# Editing a minibinder against NusB

The target is transcription termination factor NusB from Mycoplasma putrefaciens.

Target sequence: MKISPWTKRKLLIQAFYKYQLLNANFNYIKQDVLDDVQQFKNQDVIDEIETIANLSEQIIQTIKPLLSSKWRWERIPSVIRAVLIVGIYEIEYTETPKAVVINEMVEYTKNYIPDFDFKFVNAILDKVDKK

Starting minibinder: MKTKEEREKEFAEKLARLWAKYEKKVDKLEKKQSQKFYRLLYLLEEAGGEDEPIMREFEEFLKENGLL

The predicted pose of the binder on its target:
């Protein structure tokens, strides 16, 4: 069964949110995430989680120089770190248009984390170009 | 003696376990209630367990939705 792009994006964000909370390393994230998504039995989601996990350190290194001097990666809320990781993955490593990714990540932030300034998410993702 | 950052990290780990406990039930709630759960997770993490009103609001949310 195919899932909508919004549903898939939400699952990806929530998977990486959990592992940002746990401050888990790459191998830990990969194993636990695979165990959790088995209930959906959607191989495309599982494959993307594995792909993002394999890229996560590179993606984080892409984000760090984009932060203003007021921010350090470790001080960014766990859910926002997940939004940025998945967002940059989509911009740099998928065919989804950058404007669509930014709009969808801003919408996620407004819906799930209304207390956080979504303009921060917009500003970071806007600095990333498609590869 | 633990630093503030160490206490916040330990609370975040407890929060992740709490999320895992309720995750499946929360995802079956109405959209607005599910979103409120995730909003409360964010607020709890930012407070590091040091905001009694947010802790109470989270407990009340769980009770109101039959999760506690």

All structures and binding effects here are computational predictions, and none has been checked by experiment.

## 1. L43K and E45W

With L43K and E45W, predicted affinity falls sharply. In the starting binder, Leu43 touches target Asp115, while Glu45 lies against target Leu21 and hydrogen-bonds to Ser78. The variant cannot be placed reliably, so its contacts are unknown. A bulky indole cannot accept a hydrogen bond as a carboxylate does, which may contribute.

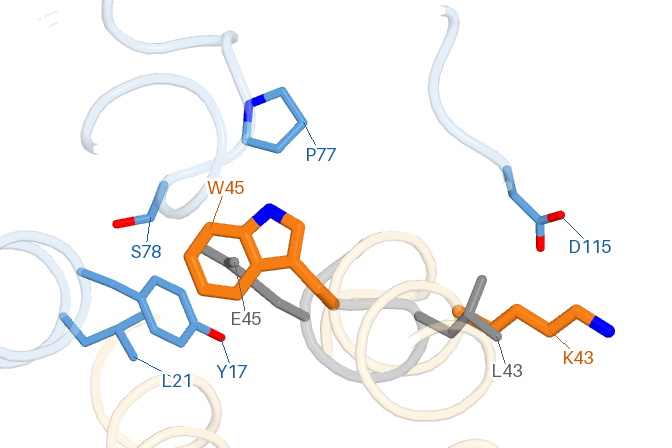
E45W and L43K near target Leu21, Ser78 and Asp115, with old side chains gray, new ones orange and target residues blue. These views use one predicted model apiece and draw its polar contacts as dashes; some don't hold up in repeat predictions, and the text doesn't count them.

## 2. Y38S and Y42R

Combining Y38S and Y42R is predicted to destabilize the complex severely. On the binder's second helix, Tyr38 normally meets target Gln14 and Tyr112, and Tyr42 covers target Pro77, Ile113 and Phe116. No trustworthy arrangement emerges without them. Serine probably leaves a gap, and arginine brings charge to a nonpolar patch.

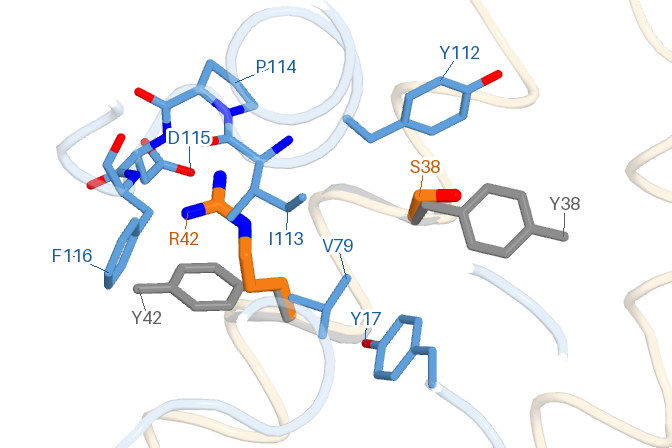
Y42R and Y38S overlaid on the parent's pose, near target Tyr112, Ile113 and Phe116.

## 3. Y42T and E45D

The predicted effect of Y42T with E45D is strongly negative, and the binding mode becomes uncertain. Both edits shorten binder side chains. Threonine is unlikely to span the patch around target Pro77, while aspartate keeps the charge but may fall short of target Ser78.

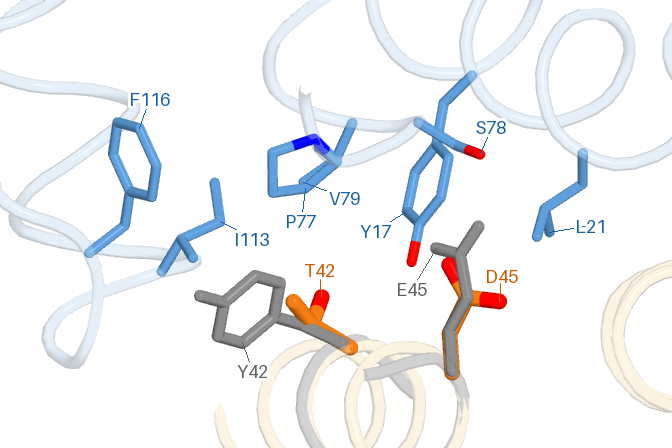
Y42T and E45D superimposed on the parent's pose, beside target Pro77, Ser78 and Ile113.

## 4. A12L and Y38E

A12L and Y38E together bring a large fall in predicted affinity. The variant has no well-defined position on the target. Leucine adds bulk where binder Ala12 meets target Leu21, and glutamate removes the ring lying against target Gln14 and Tyr112. Either could be responsible.

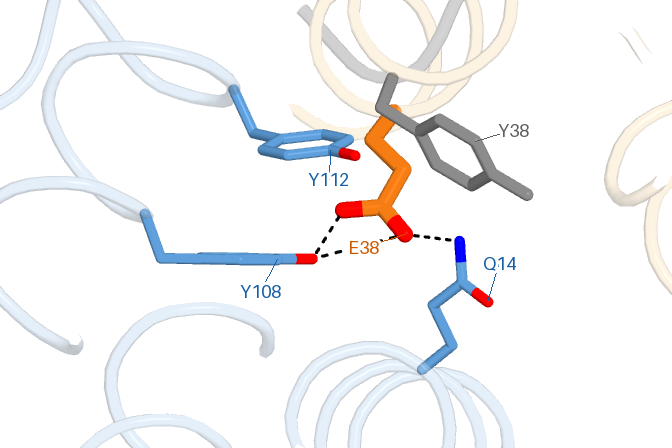
Y38E with target Gln14, Tyr108 and Tyr112.

## 5. W19I and D27N

W19I and D27N, both in the first helix, are predicted to stabilize the complex greatly. Binder Trp19 spans target Gln14, Tyr17, Lys18 and Leu21, whereas Ile19 touches just Tyr17 and Lys18. Asn27 grazes target Lys10, Leu11 and Gln14, where Asp27 has no persistent contact.

Binder Leu15 now reaches target Leu21, and binder Tyr38 gains contact with Tyr17 and a hydrogen bond to Gln14. Removing the large indole may let these neighbors settle closer, although losing the charge at position 27 could also help. This variant becomes the parent sequence.

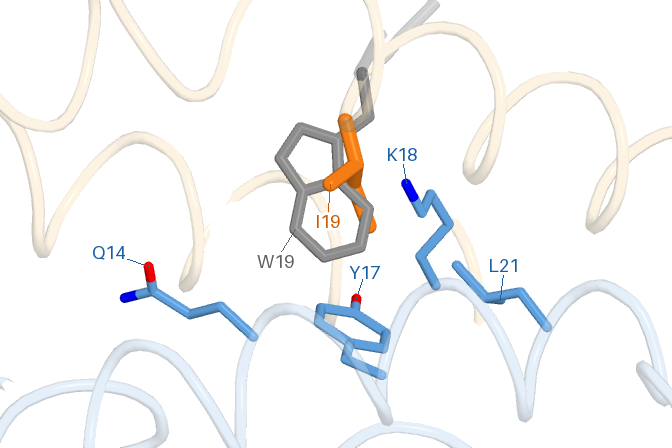
W19I among target Gln14, Tyr17, Lys18 and Leu21.

## 6. E13R and L15M

For E13R with L15M, the predicted effect is negative. Binder position 13 still touches target Leu22, and position 15 still touches Leu21. Farther away, binder Glu46 loses contact with target Pro77. This might reflect a small shift of the binder, but the contacts offer no clear explanation.

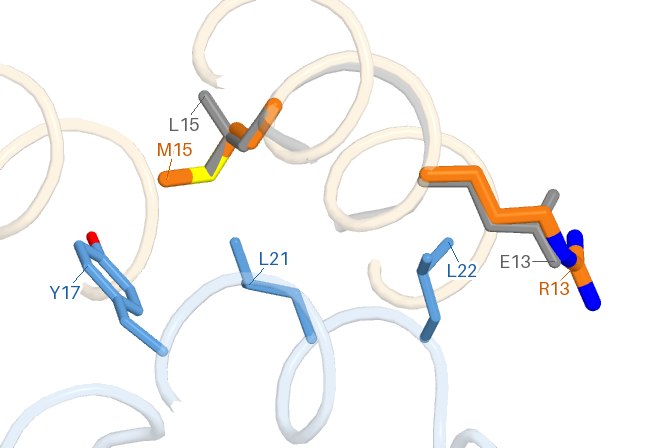
L15M and E13R beside target Tyr17, Leu21 and Leu22.

## 7. N27I and Q35L

Predicted affinity falls steeply with N27I and Q35L. Binder Asn27 has only glancing contacts, while Gln35 rests against target Asn111 and Tyr112. Swapping both amides for branched hydrocarbons may suit these partly polar surroundings poorly, though the modeled complex is too uncertain to show how.

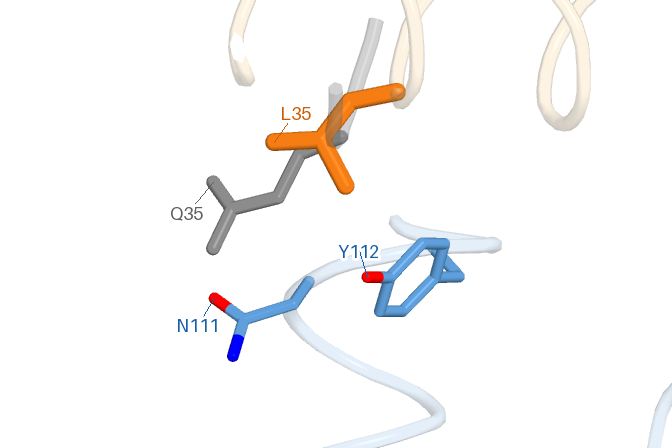
Q35L next to target Asn111 and Tyr112.

## 8. I19Y and Y42V

The pair I19Y and Y42V has a strongly negative predicted effect. Binder Tyr19 keeps target Tyr17 but trades Lys18 for Gln14. Val42 retains only target Pro77, giving up Ile113, Asp115 and Phe116, so it appears too short for this site. Binder Ala12, Gln35 and Tyr38 also lose contact with target Leu21, Tyr112 and Gln14, respectively, suggesting that both helices are disturbed.

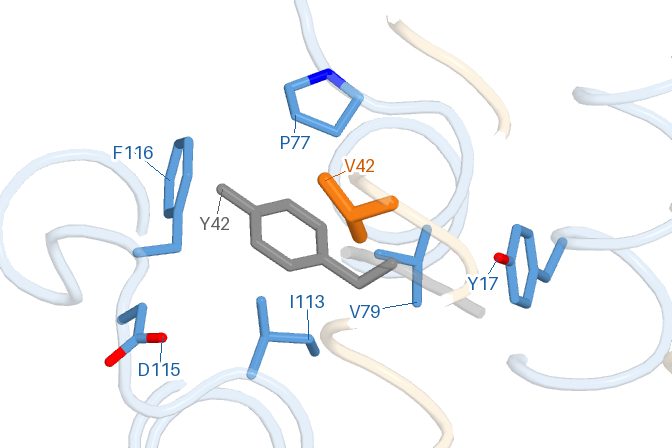
Y42V facing target Pro77, Ile113, Asp115 and Phe116.

## 9. E13I and Y38W

With E13I and Y38W, predicted affinity rises. Binder Ile13 keeps the contact with target Leu22 and offers it a nonpolar partner in place of a charged one. Trp38 meets the same target residues as Tyr38, namely Gln14, Tyr17 and Tyr112, but without the hydrogen bond to Gln14. The broader ring may compensate, though the gain cannot be assigned to either edit alone. Both join W19I and D27N in the parent sequence.

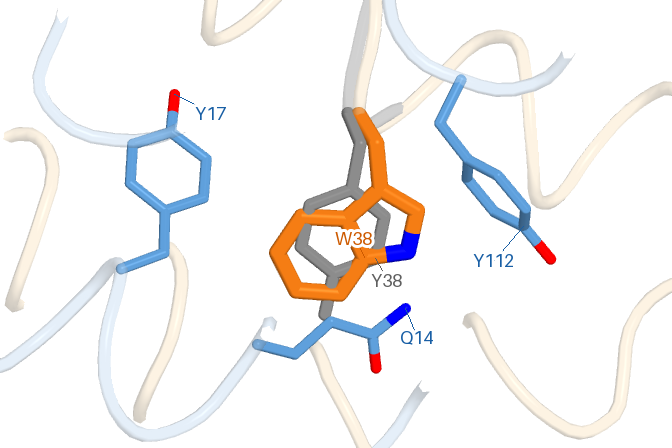
Y38W between target Gln14, Tyr17 and Tyr112.

## 10. K28R and Y42W

K28R plus Y42W is predicted to destabilize the complex substantially. Binder Arg28 loses the marginal contact of Lys28 with target Lys41. Trp42 keeps target Pro77, Ile113 and Phe116, adds Val79 and Pro114, and hydrogen-bonds to the Pro114 backbone. Binder Glu45 also gains a hydrogen bond to target Tyr17.

However, position 42 loses its contact with target Asp115 and its backbone hydrogen bond to Tyr17. The salt bridge from binder Arg39 to Asp115 breaks, and binder Gln35 and Leu41 separate from target Asn111 and Tyr17, respectively. The indole seems to win local contacts by displacing the rest of its helix.

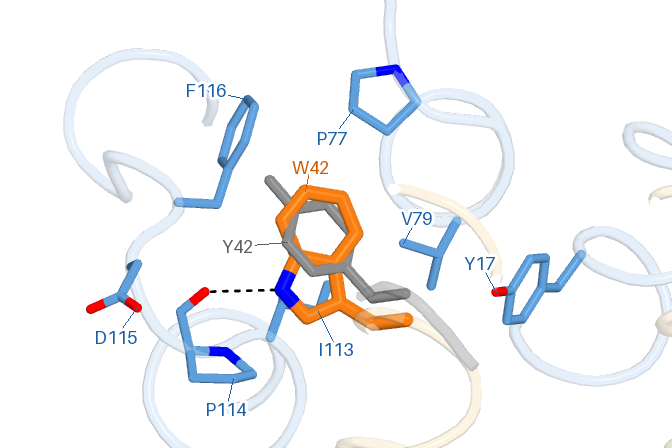
Y42W surrounded by target Pro77, Val79, Ile113, Pro114 and Phe116.

## 11. F11I and A12K

F11I and A12K leave predicted affinity essentially unchanged. Binder position 11 has no lasting target contact with either side chain. Lys12 still touches target Leu21 but brings its positive charge near Arg81, while binder Ile13 and Glu45 lose contact with target Leu22 and Leu21, respectively. These changes appear tolerable, and the parent sequence is kept.

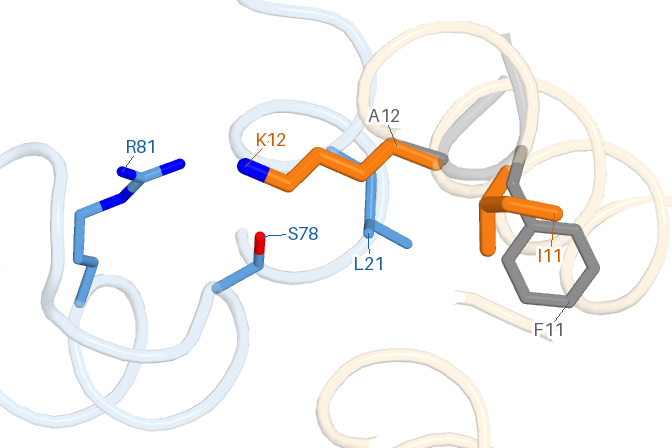
A12K and F11I with target Leu21, Ser78 and Arg81.

## 12. K24D and Y42F

The predicted effect of K24D with Y42F is about neutral. Binder Asp24 gives up the salt bridge from Lys24 to target Asp36 and only brushes Gln39. Phe42 preserves the contacts with target Pro77, Ile113, Asp115 and Phe116, although the backbone hydrogen bond to Tyr17 disappears. The ring thus seems to matter more than its hydroxyl, and the salt bridge looks dispensable. Neither edit is retained.

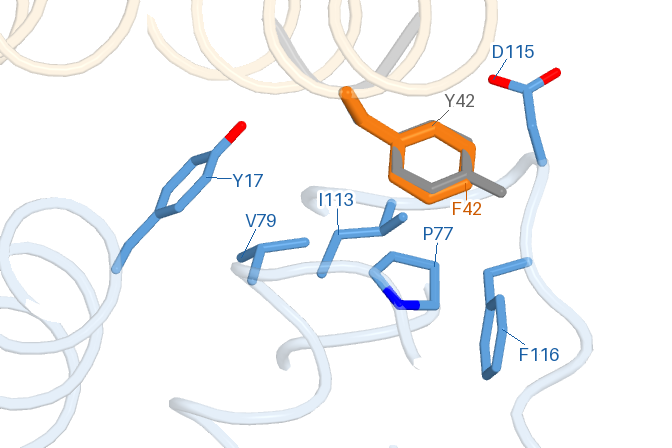
Y42F against target Tyr17, Pro77, Ile113 and Phe116.

## 13. N27M and E46Q

Introducing N27M and E46Q makes little difference to predicted affinity. In the parent sequence, binder Asn27 now hydrogen-bonds to target Gln14. Met27 exchanges this for a nonpolar contact with target Phe40, perhaps an even trade. Binder Gln46 touches target Pro77 as Glu46 does, so that contact apparently needs no charge. The parent sequence stands.

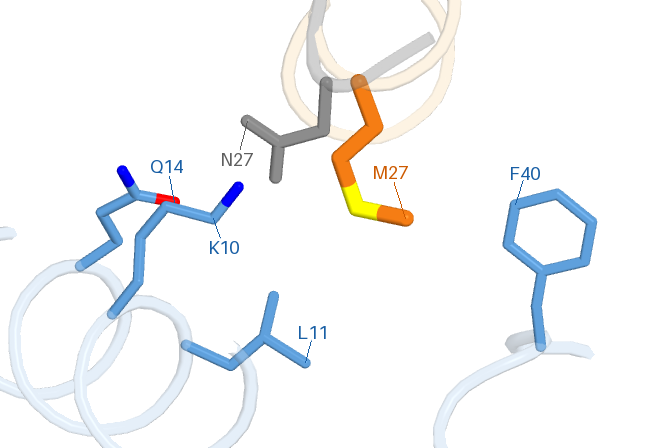
N27M near target Lys10, Leu11, Gln14 and Phe40.

## 14. L41V and Y42L

Predicted affinity falls markedly for L41V with Y42L, and no dependable binding geometry is found. Valine may not reach target Tyr17 as binder Leu41 does. Leucine at position 42 is hydrophobic but lacks the flat face shared by tyrosine and phenylalanine, suggesting that shape matters beside target Pro77 and Phe116.

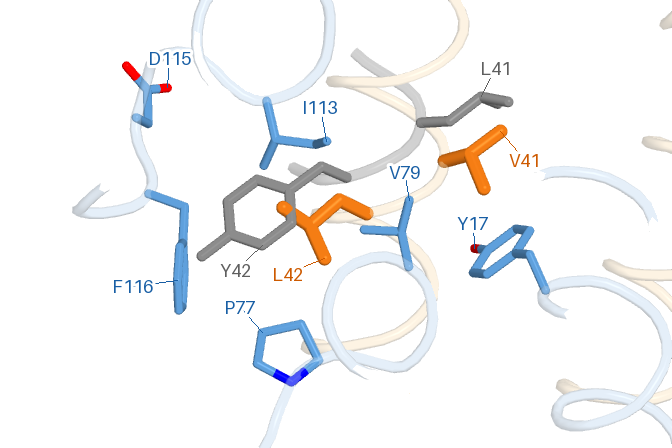
Y42L and L41V near target Tyr17, Pro77 and Phe116.

## 15. R39Y and E45I

Together, R39Y and E45I are predicted to destabilize the complex greatly. Binder Arg39 normally lies against target Pro114 and pairs with Asp115, while Glu45 hydrogen-bonds to both the side chain and backbone of target Ser78. The variant's placement is unresolved, but tyrosine cannot form that salt bridge, nor isoleucine those hydrogen bonds.

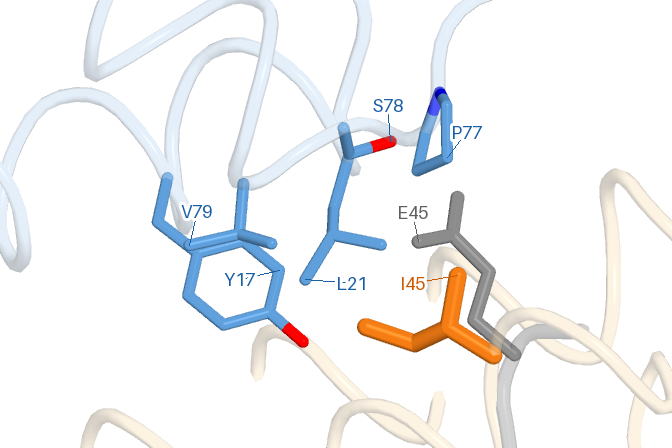
E45I laid onto the parent's pose, near target Leu21, Pro77 and Ser78.

## 16. N27L and E45R

N27L with E45R gives a strongly negative predicted effect and no credible model of the complex. Binder Leu27 cannot hydrogen-bond to target Gln14, but the methionine variant tolerates that loss. Suspicion therefore leans toward Arg45, which puts a positively charged donor where an acceptor meets target Ser78.

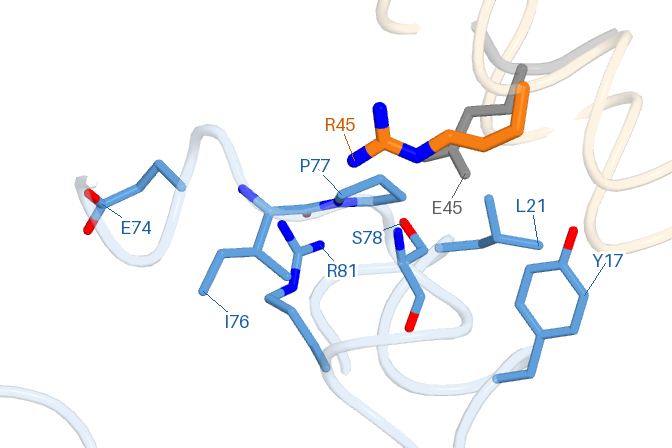
E45R overlaid on the parent's pose, with target Leu21, Ser78 and Arg81.

## 17. A16S and W38N

A steep fall in predicted affinity follows A16S and W38N. Serine adds a hydroxyl where binder Ala16 sits against target Leu21 and Leu22. Asparagine removes most of the surface that binder Trp38 presents to target Gln14, Tyr17 and Tyr112. Both plausibly weaken nonpolar packing, though the variant's orientation is too doubtful to tell.

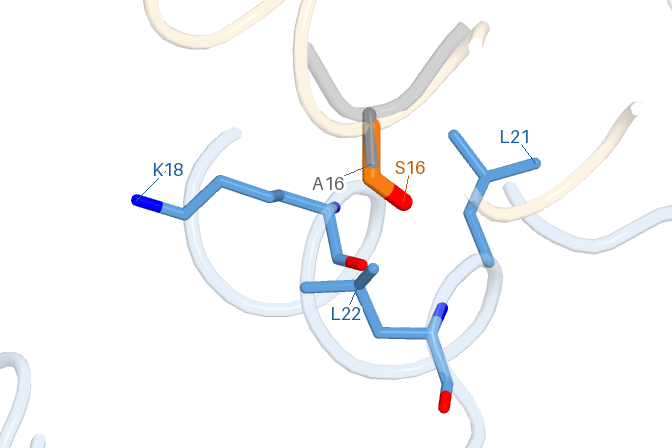
A16S superimposed on the parent's pose, beside target Lys18, Leu21 and Leu22.

## 18. Y42K and L43A

The edits Y42K and L43A are predicted to destabilize the complex severely, leaving its structure undetermined. Binder Lys42 offers a flexible, charged chain to the patch formed by target Pro77, Ile113 and Phe116, probably a poor substitute for a ring. Ala43 may also be too short to touch target Asp115.

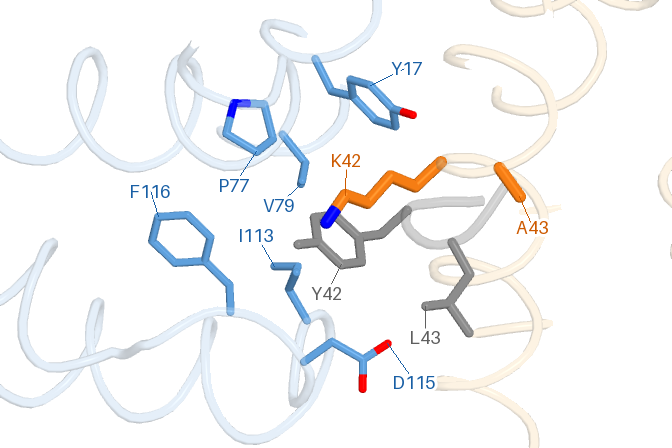
Y42K and L43A near target Pro77, Ile113, Asp115 and Phe116.

## 19. W38Q and E45L

For W38Q with E45L, predicted affinity falls a long way, and the binder finds no convincing position. Binder Gln38 lacks the aromatic surface that meets target Tyr17 and Tyr112. Leu45 could in principle still touch target Leu21, but its side chain cannot hydrogen-bond to Ser78.

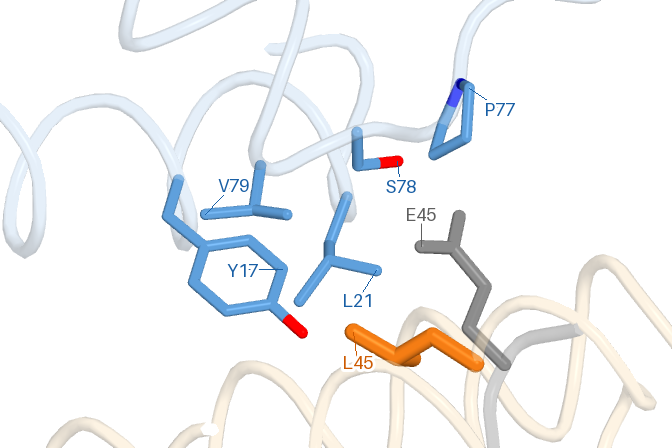
E45L placed on the parent's pose, near target Tyr17, Leu21 and Ser78.

## The resulting design

The best design is variant 9, carrying E13I, W19I, D27N and Y38W. Its interface is modeled with confidence, and its predicted affinity is far above that of the start.

Final minibinder: MKTKEEREKEFAIKLARLIAKYEKKVNKLEKKQSQKFWRLLYLLEEAGGEDEPIMREFEEFLKENGLL

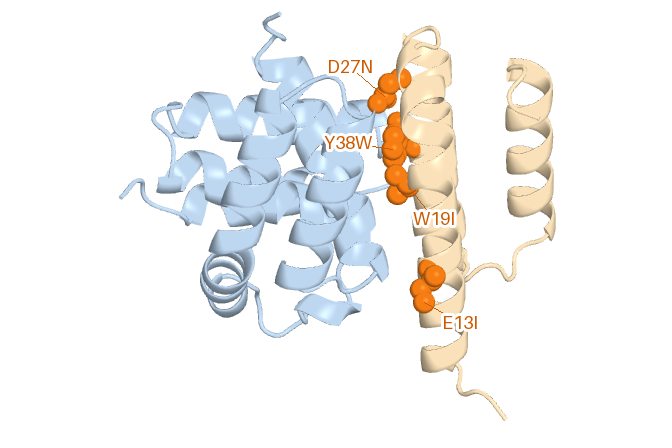
The whole final complex, with the target pale blue, the binder pale orange and side chains that differ from the start as orange spheres.

## What the predictions favor against NusB

Because edits always come in pairs, these preferences are inferences. On the binder's second helix, the predictions favor a large aromatic at position 38, with tryptophan in the best design, against target Gln14, Tyr17 and Tyr112. Position 42 suits tyrosine or phenylalanine over target Pro77, Ile113 and Phe116. Position 45 favors glutamate, which reaches target Ser78, and every variant replacing it fares much worse. Binder Gln35, Arg39, Leu41 and Leu43 look worth keeping on thinner evidence.

On the first helix, the models favor nonpolar side chains toward target Tyr17, Lys18, Leu21 and Leu22: Ile13, Leu15, a small Ala16, and isoleucine rather than a large ring at 19. Binder positions 11, 12, 24 and 46 accept some change, and position 27 takes asparagine or methionine.

The predictions argue against small polar or charged residues at binder position 38, non-aromatic residues or tryptophan at 42, and any shortening, charge reversal or hydrophobic replacement of Glu45.